# Designing a minibinder for an NLP/P60-family protein

The target is an NLP/P60-family protein from the unclassified Parcubacteria group.

Target sequence: MRHELIEKVISAARSCIGHARYRRSALLYHAPQIVNCWTLTKWVYGQAGIVLPDYPVEQRQFCVDVTFDERVVGDLIFRTSVRNTVDPVRGDSVGHVGIITGRDMVIHATNRERRNGVFEESLGNYLKDYQHRGVGRFVVR

Starting binder sequence: QPRFRSRAGPPTTPEERAEARAYLRAEIREKRKELRAFTAGLAAGSLSAKERRLTAEYIEDLLEEIKEIRAELAQ

The predicted pose of the binder on its target:
Amino acid sequence: MRHELIEKVISAARSCIGHARYRRSALLYHAPQIVNCWTLTKWVYGQAGIVLPDYPVEQRQFCVDVTFDERVVGDLIFRTSVRNTVDPVRGDSVGHVGIITGRDMVIHATNRERRNGVFEESLGNYLKDYQHRGVGRFVVR
Amino acid sequence: QPRFRSRAGPPTTPEERAEARAYLRAEIREKRKELRAFTAGLAAGSLSAKERRLTAEYIEDLLEEIKEIRAELAQ
């Protein structure tokens, strides 16, 4: 059951590479052709039958927190960005979200570093210049 | 946060299309506010070189997004 969910999530995320454009103000129904960081994750999980909430901070609140060392494929990984939303419960802020696709790999939508679209890249590159804001795992509750 | 942003499917009725257009116009207004704020922050001179570069990139993103939304409204 869980590995089938993760296969669907990863397959959907990878299907966007080379095909999606980034727009920060993207609407959910523009996905997957036009996405931002959280409409991508919401669309991807939607393909596996899971409805994530809007926005990175809400997606983190929705998930179970796991430590960075316990991260696995399919987990959401959060960080800051240039613009961030305050998490009133935790007292920090979140600006971006991606999907872990390997021990040290992430897929996310971005328009930084002269890119525009959905990319798979190292976690090191994903987190450079930004602050890590946790790993979240979807679980049935 | 605008309720319409999380709608799963494209608008299909005249009322839904009107809501989508109103939402898009409101997005332009908010982006223009952001544009003014980032431009003022850049001009104030208190940012590091890295912060100035990132802020300039965000300004370019806002301008491009406004252009894209205007094109969508023109359809």

All structures and binding effects described here are computed predictions; none were measured.

## R7Y + A8P

What do tyrosine and proline do in the binder's N-terminal loop? Predicted binding is about the same. Binder R7 makes a backbone hydrogen bond with target Y29, whereas Y7 only grazes target L28, and position 8 stays peripheral. New hydrogen bonds from binder E27 and K31 to target S25 may offset the loss. The starting binder remains the working design.

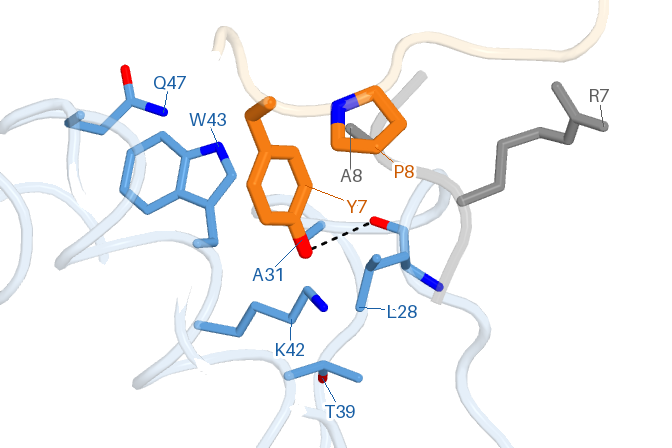
R7Y + A8P with target L28, A31, T39, K42, W43 and Q47, the old binder laid onto the new pose; old side chains are gray, new ones orange and target residues blue. In every panel, a dashed line is a polar contact in that particular model; only those that persist from model to model count as bonds in the text.

## E65P

How does proline fare in helix 2? Predicted binding is weaker, and the mutation is dropped. Binder E65 lies against target R23 and R24, engaging R24 through its charge and its backbone. The model cannot place the mutant reliably, probably because proline offers neither interaction and tends to disrupt helices.

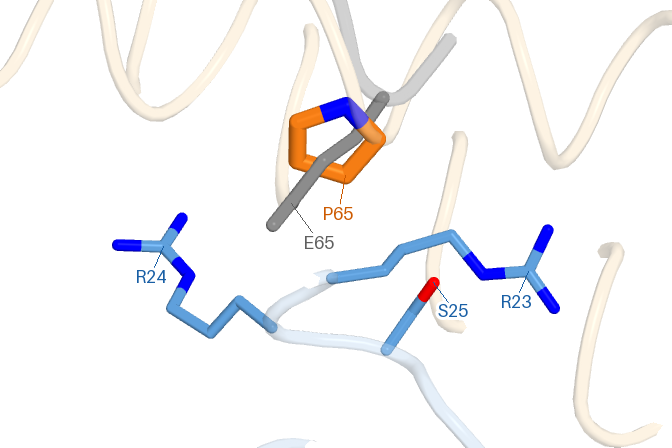
E65P with target R23, R24 and S25.

## E34M + E57H

What follows from replacing a glutamate in each helix? This candidate is less likely to bind, by the model, and is set aside. Binder E34 forms salt bridges with target R24 and R83, and binder E57 with target R112. No dependable pose emerges without them. Lost charge pairing is a plausible cause, though either mutation could be responsible.

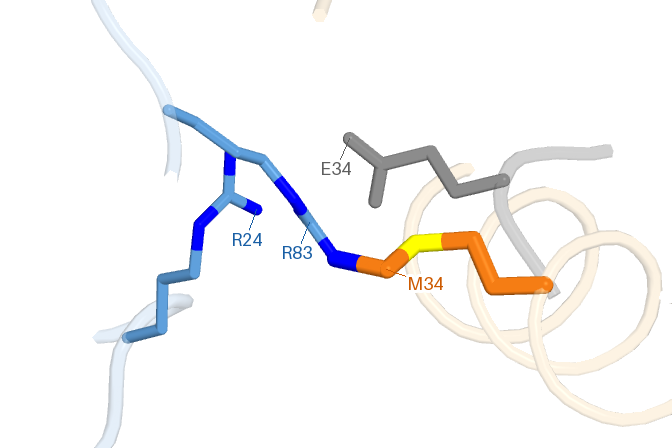
E34M with target R24 and R83.

## E72D

Does side-chain length matter near the end of helix 2? Shortening this glutamate weakens predicted binding, so E72 stays. It pairs with target R23 and hydrogen-bonds to target H30. Aspartate keeps the charge but may not reach as far, an inference the mutant's uncertain pose cannot confirm.

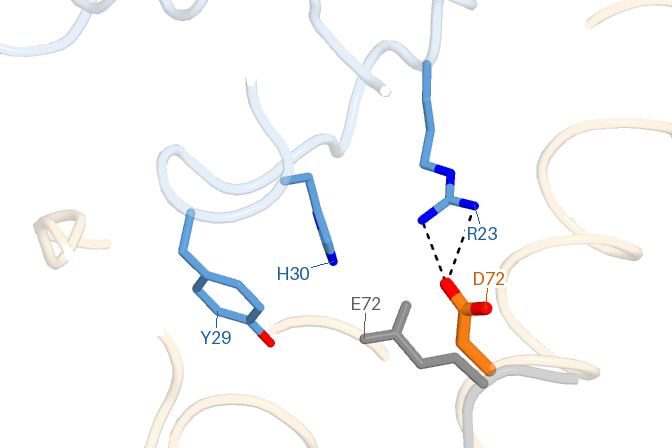
E72D with target R23, Y29 and H30.

## Q1M + E65D

What about methionine at the N-terminus and aspartate in helix 2? Predicted binding is much stronger, and this becomes the working design. Binder Q1 touches target Y55, while M1 has no lasting partner. Binder D65 gives up glutamate's salt bridge to target R24, but still rests against it and hydrogen-bonds to both the backbone and side chain of target S25. The shorter acid seems to fit this loop well, although its effect is not separated from that of Q1M.

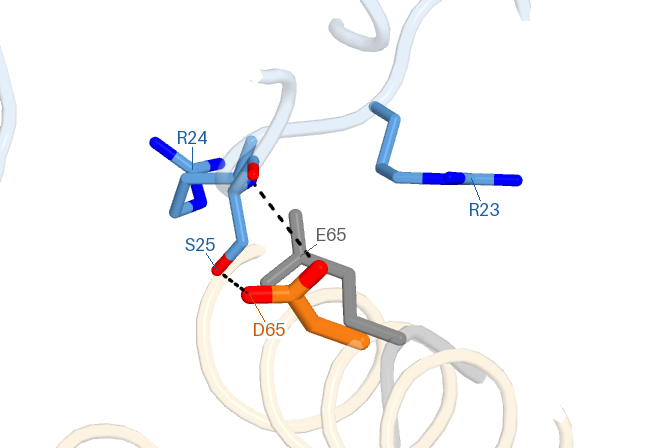
E65D with target R23, R24 and S25.

## E57K

What happens when position 57 in helix 2 reverses its charge? The model finds binding far less likely, and E57 is retained. In the working design it only brushes target R112 and E113, so lost contacts hardly explain the drop. The mutant has no reliable pose; repulsion between lysine and target R112 is one possibility.

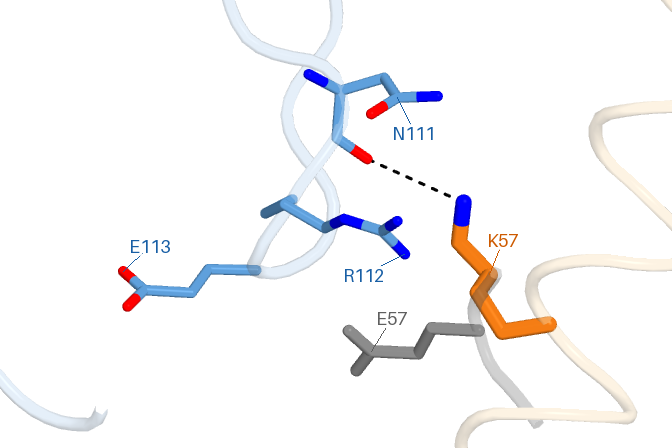
E57K with target N111, R112 and E113.

## E34D + E68Y

How does a shorter acid in helix 1 combine with an aromatic ring in helix 2? Predicted binding is stronger, and both mutations are carried forward. Binder D34 preserves the salt bridge to target R83. Binder Y68 trades a salt bridge with target R23 for broad packing against R23, S25, A26, H30 and I34, with hydrogen bonds to H30 and the L27 backbone. Tyrosine's flat ring and polar tip appear to suit this mixed surface, but the gain belongs to the pair.

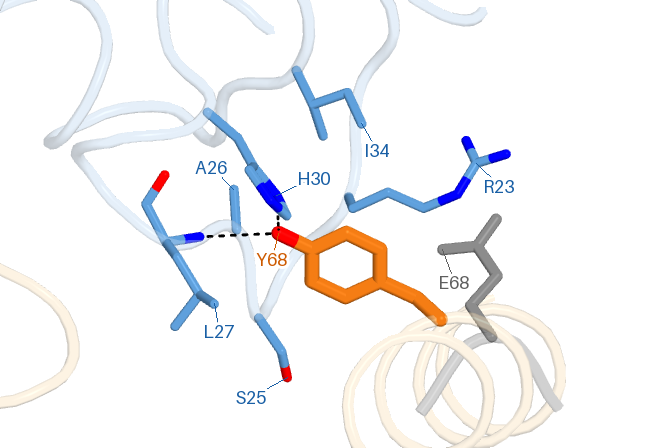
E68Y with target R23, S25, A26, L27, H30 and I34.

## F4P + D65Q

What comes of proline in the loop together with glutamine in helix 2? Predicted binding is much weaker, and neither is kept. Binder F4 rests on target L27 and Y29, while binder D65 hydrogen-bonds to target R24 and S25. Both sets of contacts are at stake, and the model settles on no pose that could tell them apart.

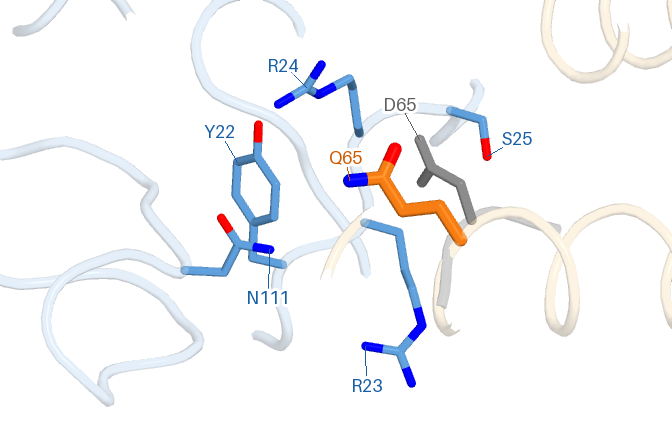
D65Q with target Y22, R23, R24, S25 and N111.

## D65Q

And the glutamine alone? It too is far less likely to bind, by the model, so D65 stays. Again the pose is unresolved. A short carboxylate can accept hydrogen bonds from backbone NH groups and the target's S25 hydroxyl, and a longer, neutral amide presumably fits less well. This mutation could account for the previous drop, leaving the effect of F4P unknown.

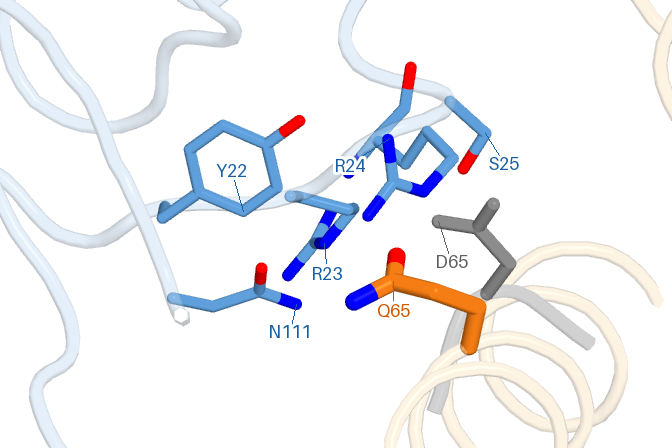
D65Q with target Y22, R23, R24, S25 and N111.

## G9E

What does an acid in place of the loop's glycine do? Predicted binding is essentially unchanged, and the working design stands. Either residue only skims target Y29, which suggests that this side chain contributes little to the interface.

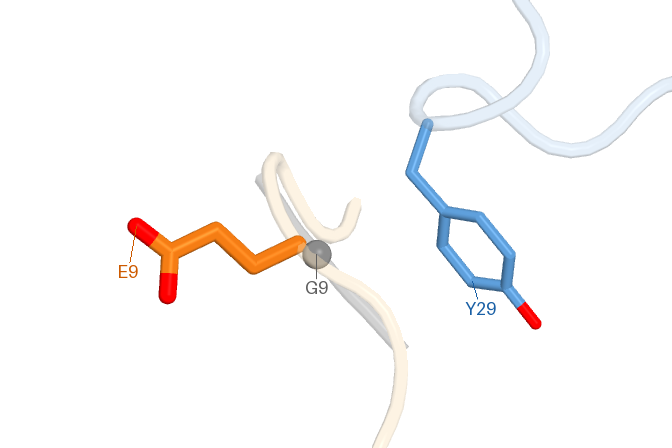
G9E with target Y29.

## R5E + Y68E

How do glutamates fare at loop position 5 and helix position 68? The model predicts much weaker binding, and the pair is discarded. Binder R5 lies against target S25, L27 and W38 and hydrogen-bonds to the R24 and L28 backbones, whereas E5 merely approaches target D54. Binder E68 forms salt bridges with target R21 and R23 but lacks tyrosine's broad packing. The new charge pairs apparently cannot make up for the combined losses.

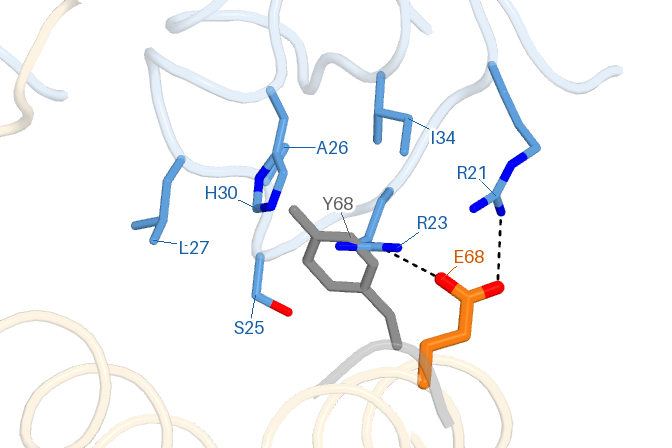
Y68E with target R21, R23, S25, A26, L27, H30 and I34.

## R5K + E72N

What about lysine in the loop and asparagine late in helix 2? This candidate is less likely to bind, by the model, and is not adopted. Binder K5 keeps the charge but loses arginine's contacts, only grazing target D54. Binder E72 now touches target L27 and hydrogen-bonds to Y29, while N72 has just faint contact with L27 and H30. Either loss may contribute.

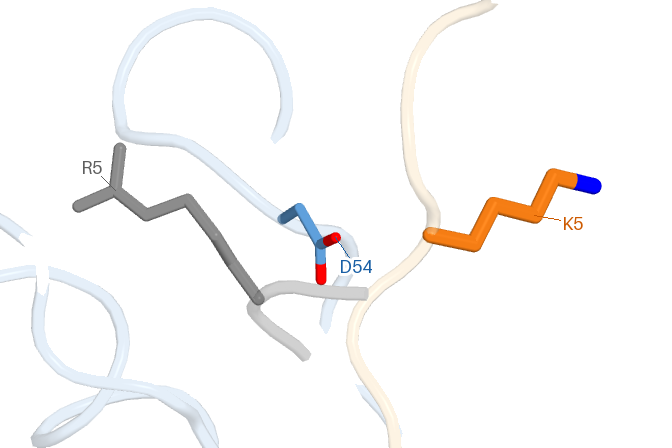
R5K with target D54, the old binder laid onto the new pose.

## E57Y

How does tyrosine behave at position 57? Predicted binding falls sharply, so glutamate remains. Binder E57 now lies along target R112, forms a salt bridge with it and hydrogen-bonds to the E113 backbone. The mutant cannot be placed with confidence. Histidine, lysine and tyrosine all remove the negative charge, which suggests that this site prefers an acid.

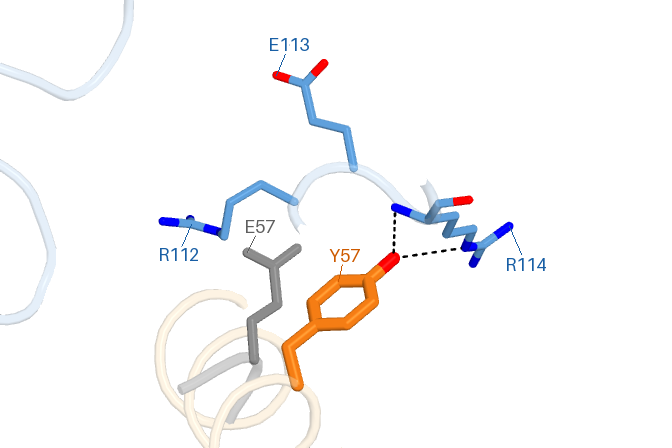
E57Y with target R112, E113 and R114.

## R3N + R7I

What follows from replacing two loop arginines? By the model, binding becomes far less likely, and both arginines stay. Binder R3 is only lightly in touch with target D54, and binder R7 leans on target Y29. The mutant has no convincing pose, and these modest contacts do not explain so large an effect.

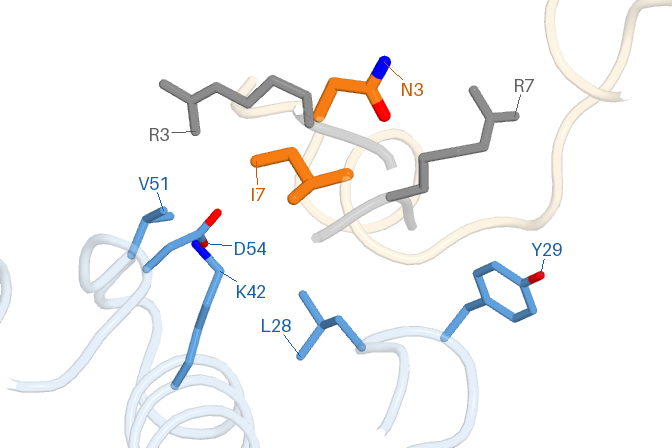
R3N + R7I with target L28, Y29, K42, V51 and D54, the variant laid onto the earlier design's pose.

## K31D

What does reversing a charge in helix 1 do? Predicted binding is much stronger, giving a new working design. Binder K31 hydrogen-bonds to target S25, while D31 forms a salt bridge with target R83. Replacing a positive charge with an acid near target R24 and R83 probably improves the electrostatic match. The binder's loop also shifts: R5 loses its hold on target R24, S25 and L27, and S6 engages target L28, W38 and D54.

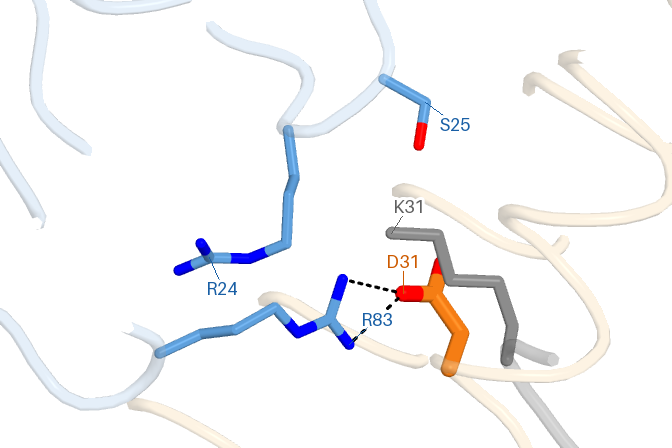
K31D with target R24, S25 and R83.

## K50R + E72Q

What about a conservative swap at each end of helix 2? Predicted binding hardly moves, and the working design is unchanged. Binder R50 preserves lysine's salt bridge with target D129 and adds a hydrogen bond to its backbone. Binder Q72 sits more loosely against target H30 than E72 does. Both may be neutral, or their effects may cancel.

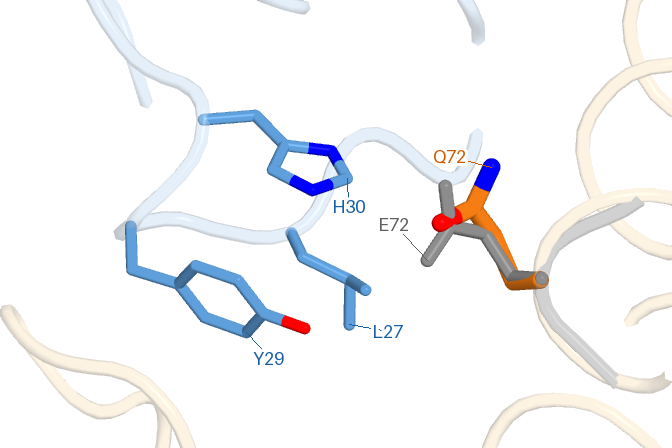
E72Q with target L27, Y29 and H30.

## The overall best design

The best design carries Q1M + K31D + E34D + E65D + E68Y. Its interface is modelled with confidence, and its predicted binding is much stronger than at the start.

Final binder sequence: MPRFRSRAGPPTTPEERAEARAYLRAEIREDRKDLRAFTAGLAAGSLSAKERRLTAEYIEDLLEDIKYIRAELAQ

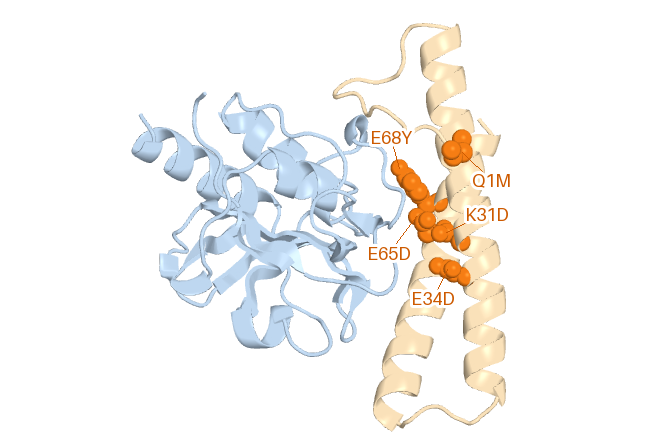
The final complex, with the target pale blue, the binder pale orange and side chains that differ from the start as orange spheres.

## What does this target want from a binder?

The predictions favor acids facing the target's arginines: binder E27, D31 and D34 at target R83, binder D61 at target R24, and binder E57 at target R112. They also favor a short acid at binder position 65 for hydrogen bonding to target R24 and S25. Single mutations give the clearest support at positions 31, 57 and 65.

Alongside these charges, the model favors tyrosine at binder position 68, spread over target R23, S25, A26, H30 and I34, although it was only tested with other mutations. Binder F38 and Y58 cover target V82, and either lysine or arginine at binder position 50 pairs with target D129. The binder's loop lies along target L27 to Y29, with contacts that shift between designs.

The predictions argue against lysine at binder position 31, lysine or tyrosine at 57, proline or glutamine at 65, and a shortened side chain at 72. Loop arginines R3, R5 and R7 warrant caution, though none was changed alone.